# Mutating a minibinder against a Methylomonas PepSY-like protein

The target is a beta-lactamase-inhibitor-like PepSY-like domain-containing protein from Methylomonas.

Target sequence: MLALALSGAASQALAQEAPVSDKVRASVLKRHPQATDMQGQLETHFGQQLLEVSFKDAEGQVLHELFRSNGALFTGELVLENPQQVPPMVTETVKANFPDSRIEKAELVVNPNGVGEEYELLIDSANGKWRIAVNDKGEVTSKERR

Starting binder: MTAEEAFKELERLLEEKGYSPGERYIAAQLAKELRKRGVSEEDALAVAKELKKNINSPISFLYAVNRLQNPKSFEKFLKEAKQ

This is the structural model for those sequences.
């Protein structure tokens, strides 16, 4: 009868939902007075843990903002809606690491401290679906099967 | 001033203000997309002005780019700019 408790714990280790404090909520509402459906998730960017707050704007689009642990805004994330917005350096890196693949989604995160940027990509390849990060030097800095 | 001249000035200002290569690339691709879509000179100038208006705050600039890329938000922006 041991297996029931352990399987539940393993499933919970993959969920990284995090609370959105009143300070963070107020910060989002200051920039987006009509924001709804705020949800928080912990992520790591540029070697630091950040709170990603996802919310719907006035037009129903999902936006993301990243917050430091003290509740201060770190930056926003930009979804690259047009494939032409993904720089050749990034697309060439993807082709080199995932031949015959397709970029399903791309996001840009810029370090507000003036050092570095990161492209987060969802990749459809022959070997599976991947979530990767490519830095501003064209290096793959993380790679997860999804 | 032409739309082309306005976007070239915008590119210079973004570099001066320390915007990242990725941010500058995205802005440049937006200008190219507007031309490809045949957006009028007047509308393209309005876009350049909106981006320049937000140039002193990176997050405001990012959200301006996002609004101008989204078809629904873009149509709303153009209607408001012509009033």
């Amino acid at each position: 009868m041991l297996a029931l408790a352990l399987s539940g714990a393993a499933s919970q280790a993959l969920a990284q939902e995090a609370p959105v404090s009143d300070k963070v909520r107020a910060s989002v509402l200051k920039r987006h007075p009509q924001a709804t459906d705020m949800q928080g998730q912990l992520e790591t960017h540029f070697g630091q843990q950040l709170l990603e707050v996802s919310f719907k704007d006035a037009e129903g689009q999902v936006l993301h903002e990243l917050f430091r642990s003290n509740g201060a805004l770190f930056t926003g994330e930009l979804v690259l809606e047009n494939p032409q917005q993904v720089p050749p350096m990034v697309t060439e890196t993807v082709k080199a690491n995932f031949p015959d693949s397709r970029i399903e989604k791309a996001e840009l995160v810029v370090n507000p401290n003036g050092v570095g940027e990161e492209y987060e990509l969802l990749i459809d390849s022959a070997n599976g679906k991947w979530r990767i990060a490519v830095n501003d030097k064209g290096e793959v800095t993380s790679k997860e099967r999804r | 001033m032409t739309a082309e001249e306005a976007f070239k000035e915008l590119e210079r200002l973004l570099e001066e203000k320390g915007y990242s290569p990725g941010e500058r690339y995205i802005a440049a691709q937006l200008a190219k997309e507007l031309r490809k879509r045949g957006v009028s000179e007047e509308d393209a100038l309005a876009v350049a002005k909106e981006l320049k208006k937000n140039i002193n705050s990176p997050i405001s600039f990012l959200y301006a780019v996002n609004r101008l890329q989204n078809p629904k938000s873009f149509e709303k922006f153009l209607k408001e700019a012509k009033q």

All structures and binding outcomes here are computed predictions, not measurements.

## Step 1: L68→M

Binder L68, in helix 4, makes no steady contact with the target. After L68→M, the binder is predicted to match the starting design in affinity. Methionine makes no lasting contact either, which probably explains the indifference. The starting design stays.

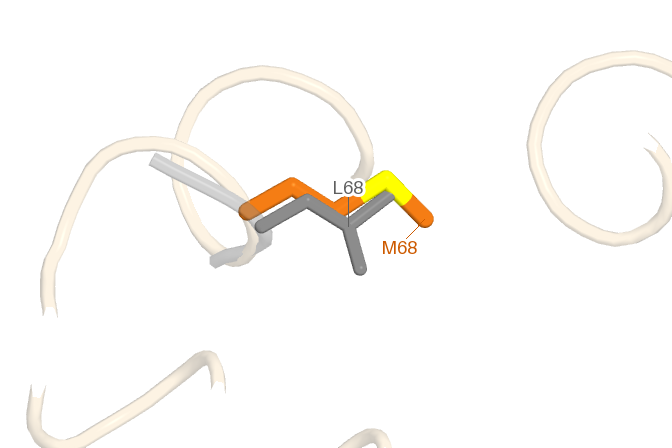
L68→M, with no target residue near enough to draw; close-ups show old side chains in gray, new ones in orange and target residues in blue. In every panel, a dashed line is a polar contact in that particular model; only those that persist from model to model count as bonds in the text.

## Step 2: G22→H and K72→H

Binder G22, in helix 2, hydrogen-bonds through its backbone to target E117, while K72, in helix 5, grazes target E59. The predicted effect of the two histidines is much weaker binding, and the pair is dropped. No reliable bound structure emerges. A ring replacing glycine may crowd E117, though neither mutation is tested alone.

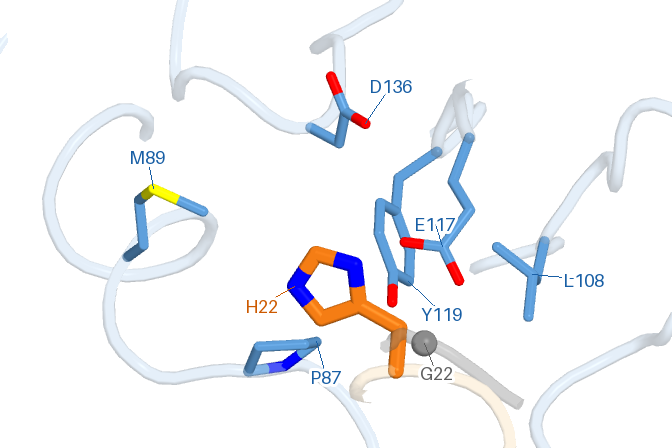
G22→H with target L108, E117 and Y119.

## Step 3: Q29→E

Binder Q29, in helix 2, rests against target Q85. Introduced into the starting design, Q29→E produces a predicted loss in binding and is discarded. Glutamate keeps the contact, so packing does not explain the loss. Its negative charge may be unwelcome on this acidic target.

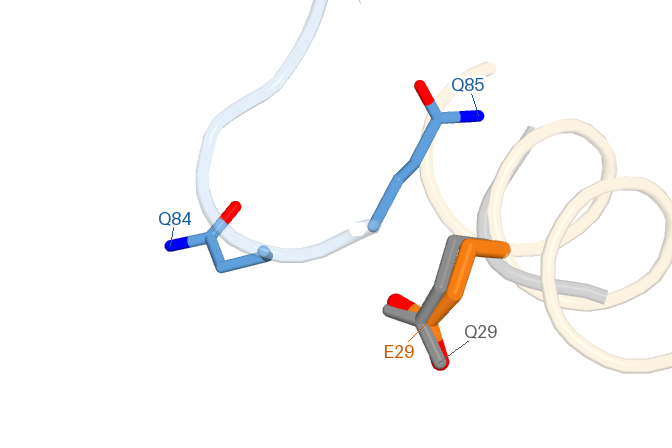
Q29→E with target Q84 and Q85.

## Step 4: S20→K and Y25→L

Binder S20, in a loop, touches target V110 and hydrogen-bonds to E117. Binder Y25, in helix 2, lies against target Q85, P87 and P88 and hydrogen-bonds to the Q84 backbone. All told, this variant is predicted to bind far more weakly, and it is set aside. Its placement on the target is uncertain. Lysine may be too long for the serine site, or leucine a poor substitute for a ring stacked on prolines.

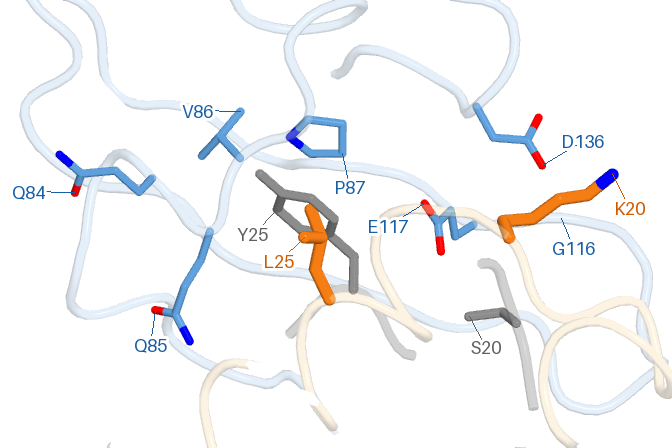
Y25→L and S20→K with target Q84 to P87 and E117.

## Step 5: Y25→L and N66→F

The replacement of Y25, which covers target Q85, P87 and P88, now accompanies a mutation at binder N66, a helix 4 residue that brushes target Q61, L63 and L78. The pair makes for a much worse predicted binder and is not kept. Again the model finds no convincing complex. Y25→L is the shared suspect, although either partner mutation could also be harmful.

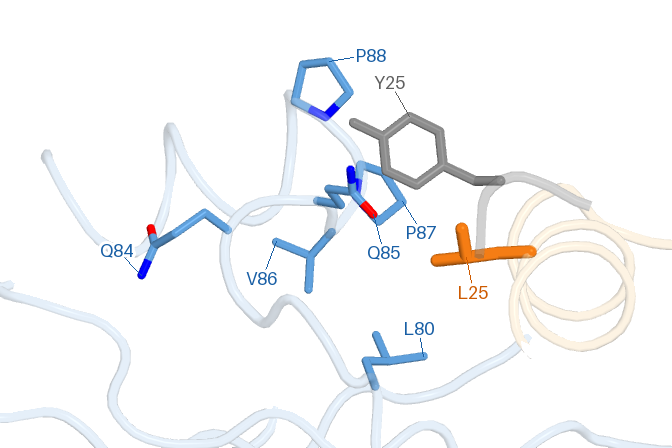
Y25→L with target Q84 to P88.

## Step 6: E33→L and Q69→A

Binder E33, in helix 2, hydrogen-bonds to target N82, and binder Q69, in helix 4, to target Q85. After both mutations, predicted affinity is about level, so the starting design stays. L33 packs against N82 and A69 against target E81, while binder R67 gains a salt bridge to target E59. The original hydrogen bonds seem replaceable.

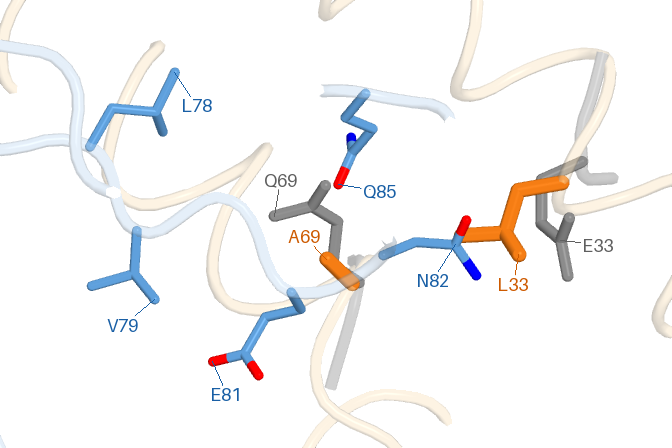
Q69→A and E33→L with target E81, N82 and Q85.

## Step 7: S20→N and Y63→H

Binder S20 contacts target V110 and E117. Binder Y63, in helix 4, packs against target H32, L63 and E65 and hydrogen-bonds to E65. The expected effect of the pair is that binding gets neither stronger nor weaker, and it is not adopted. N20 loses its hydrogen bond but touches target G116 and E117. H63 keeps the E65 bond and the H32 and L63 packing, suggesting that a smaller polar ring can do tyrosine's job.

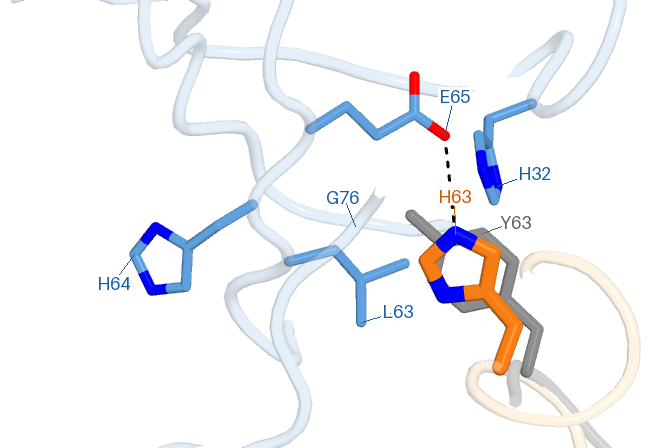
Y63→H with target H32, L63 and E65.

## Step 8: L62→M

Binder L62, in helix 4, sits on target G76, E77 and L78. Introduced into the starting design, L62→M produces a predicted gain in binding, giving a new best design so far. Methionine touches the same residues, and binder Q69 gains a hydrogen bond to the target's E81 backbone. A flexible, unbranched hydrophobic chain may settle better onto this stretch.

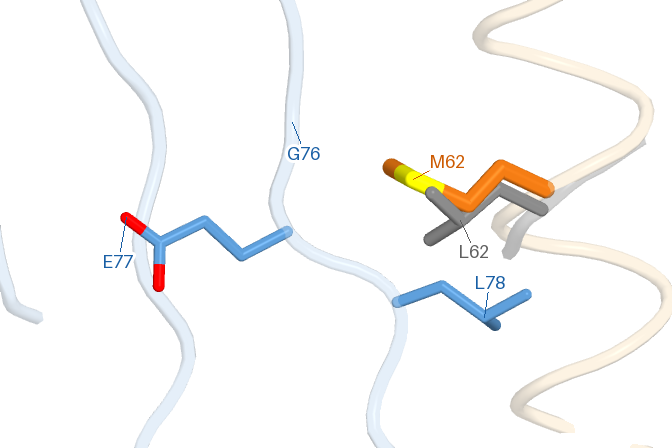
L62→M with target G76, E77 and L78.

## Step 9: P21→I and K72→R

Binder P21, early in helix 2, only skims target E117, and binder K72 now leans on target E59. All told, the variant is predicted to bind more weakly than the best design so far, and it is dropped. I21 still hardly reaches E117, R72 loses steady contact, and binder Y25 loses its bond to target Q84. Removing proline may unsettle the start of the helix, but the arginine could equally be responsible.

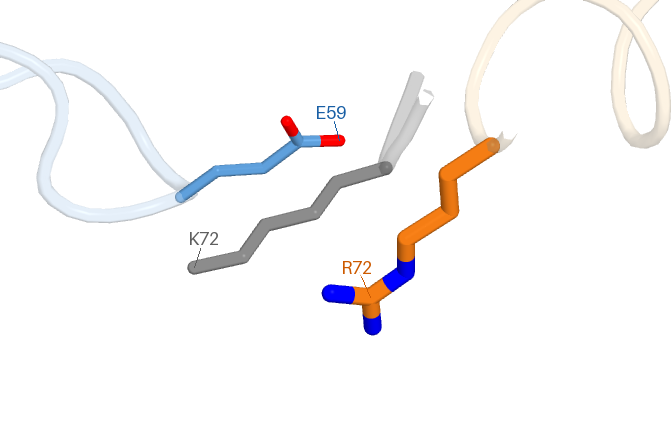
K72→R with target E59.

## Step 10: G22→Y and I26→R

Binder G22 bonds to target E117, and I26, also in helix 2, nestles against target L78, L80, Q85 and L108. Together the mutations make for a far worse predicted binder and are discarded. No dependable binding mode appears. Arginine brings charge to a largely hydrophobic patch, and tyrosine, like histidine earlier, may not fit in glycine's place.

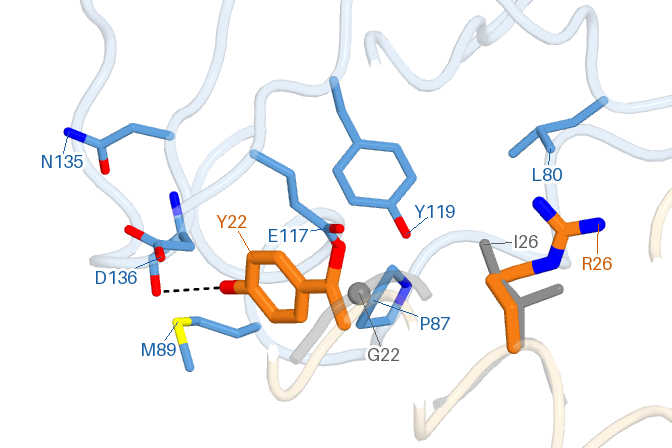
G22→Y and I26→R with target L80, P87, E117 and Y119.

## Step 11: K76→R

Binder K76, in helix 5, makes only glancing contact with target E59 in the current model. After K76→R, expected affinity is on a par with the best design so far, which is retained. Arginine forms a salt bridge to E59, but lysine did too in the starting design, so the swap probably adds little.

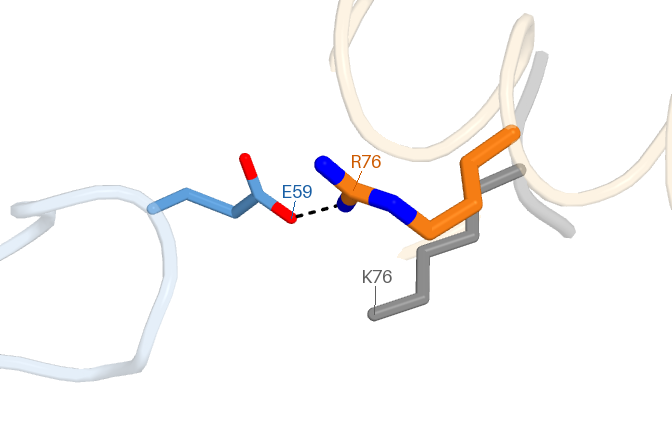
K76→R with target E59.

## Step 12: G18→A and N66→K

Binder G18, in a loop, has no steady target contact. Binder N66 lightly touches target Q61, L63, L78, V79 and E81. The predicted effect of these mutations is stronger binding, and both join M62 in the best design so far. A18 still makes no contact, whereas K66 hydrogen-bonds to Q61 and packs against L63. Lysine's reach and positive charge plausibly suit this acidic surface, though alanine may contribute indirectly. Elsewhere, binder Y25 loses its Q84 bond, and I26 parts from target L78 and L108.

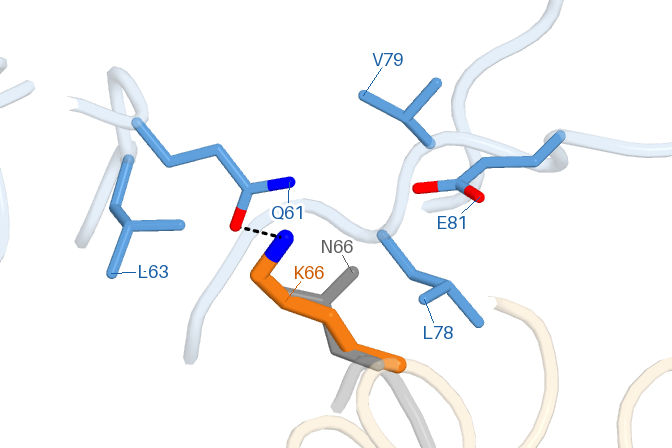
N66→K with target Q61, L63, L78, V79 and E81.

## Step 13: E23→L and Y25→F

Binder E23, in helix 2, touches target V110, and binder Y25 covers target Q85, P87 and P88. Introduced into the best design so far, the pair produces a large predicted loss in binding and is dropped. F25 keeps tyrosine's packing and L23 adds target L108, but binder E33, P58 and M62 lose contacts with target N82, P112 and E77, respectively. The local contacts do not account for so large a fall.

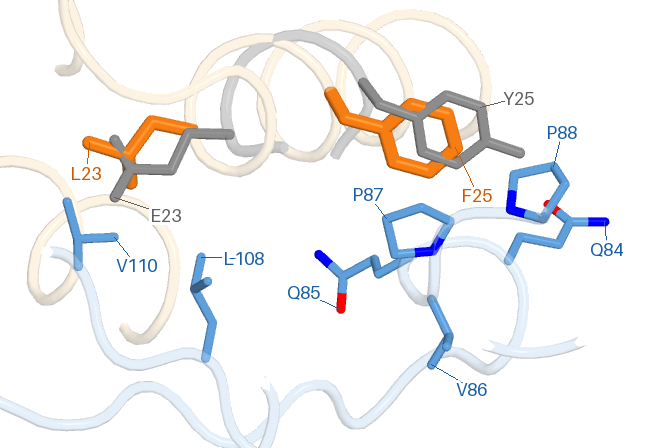
Y25→F and E23→L with target Q85, P87, P88, L108 and V110.

## Step 14: E33→N and K76→H

Binder E33 packs against and hydrogen-bonds to target N82, while binder K76 now forms a salt bridge with target E59. All told, the variant is predicted to bind about as well as the best design so far, which stands. N33 scarcely reaches N82, and H76 hydrogen-bonds to E59. Both positions again appear tolerant.

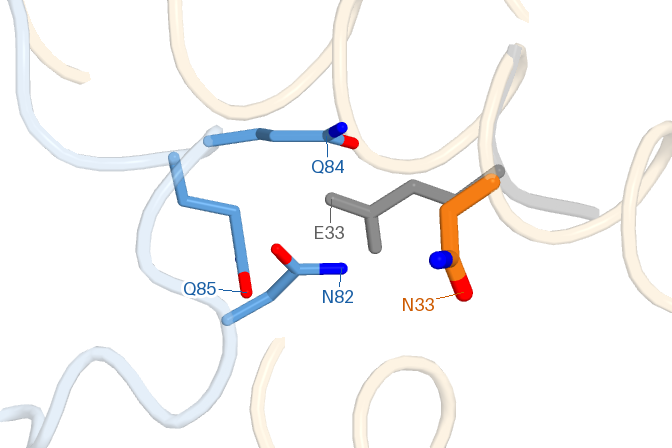
E33→N with target N82, Q84 and Q85.

## Step 15: E23→L

Binder E23, beside target V110, is now mutated alone. Against the target, E23→L makes for a worse predicted binder and is not kept. Leucine again touches target L108 and V110, but binder S20 loses V110, and the E33 bond to target N82 and P58 contact with target P112 vanish again. Leucine may shift how the binder sits. The loss is smaller than in step 13, suggesting that Y25→F added to it there.

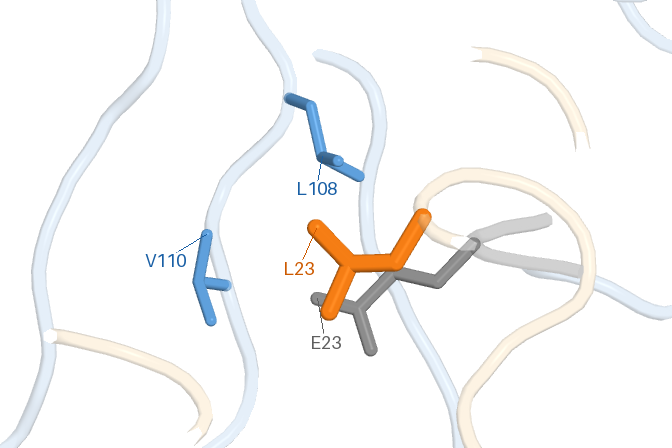
E23→L with target L108 and V110.

## Step 16: Y25→F and I26→L

Binder Y25 packs against target Q85, P87 and P88, and binder I26 against target L80 and Q85. After both mutations, the binder shows a predicted gain in affinity over the best design so far, and both are kept. F25 adds target V86, while L26 retains only Q85. Binder K66 gains a hydrogen bond to the target's V62 backbone, and binder S73 one to target Q61. Helix 2 may seat differently with this pair. Given step 13, phenylalanine's value seems to depend on its neighbors, and neither mutation can take sole credit.

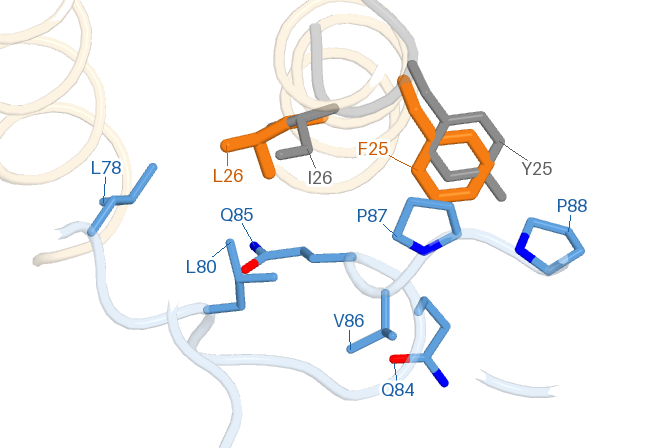
Y25→F and I26→L with target L80 and Q84 to P88.

## The final design

The best design overall carries G18→A, Y25→F, I26→L, L62→M and N66→K. It is predicted to bind far better than the start, with a confidently modelled interface.

Final binder: MTAEEAFKELERLLEEKAYSPGERFLAAQLAKELRKRGVSEEDALAVAKELKKNINSPISFMYAVKRLQNPKSFEKFLKEAKQ

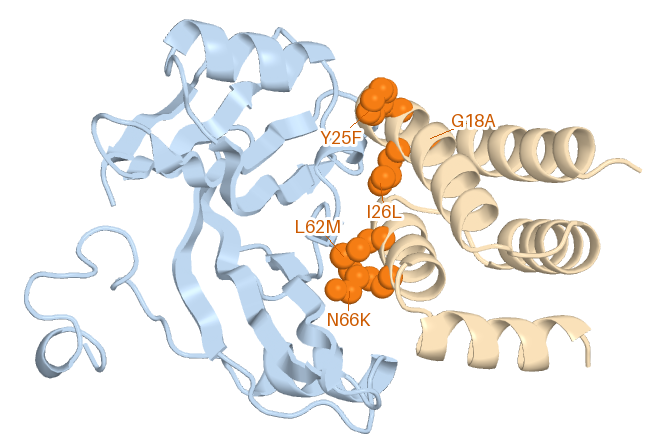
The final complex, with the target pale blue, the binder pale orange and mutated side chains as orange spheres.

## What this target wants from a binder

Binder helices 2 and 4 carry most of the interface. In helix 2, the predictions favor glycine at 22, bonded to target E117, and an aromatic ring at 25 over target Q85 to P88. Phenylalanine at 25 does well when paired with leucine at 26. The predictions also favor keeping glutamate at 23 and glutamine at 29.

In helix 4, they favor methionine at 62 on target G76 to L78, a ring that can hydrogen-bond to target E65 at 63, and lysine at 66 reaching target Q61 and L63, tested together with A18. Binder positions 33, 68, 69 and 76 tolerate the substitutions tried.

The predictions argue against leucine at 23 and glutamate at 29, each costly alone. Bulky residues at 22, leucine at 25, arginine at 26, lysine at 20 and phenylalanine at 66 also look risky, as do I21 and R72, although these appear only in double mutants.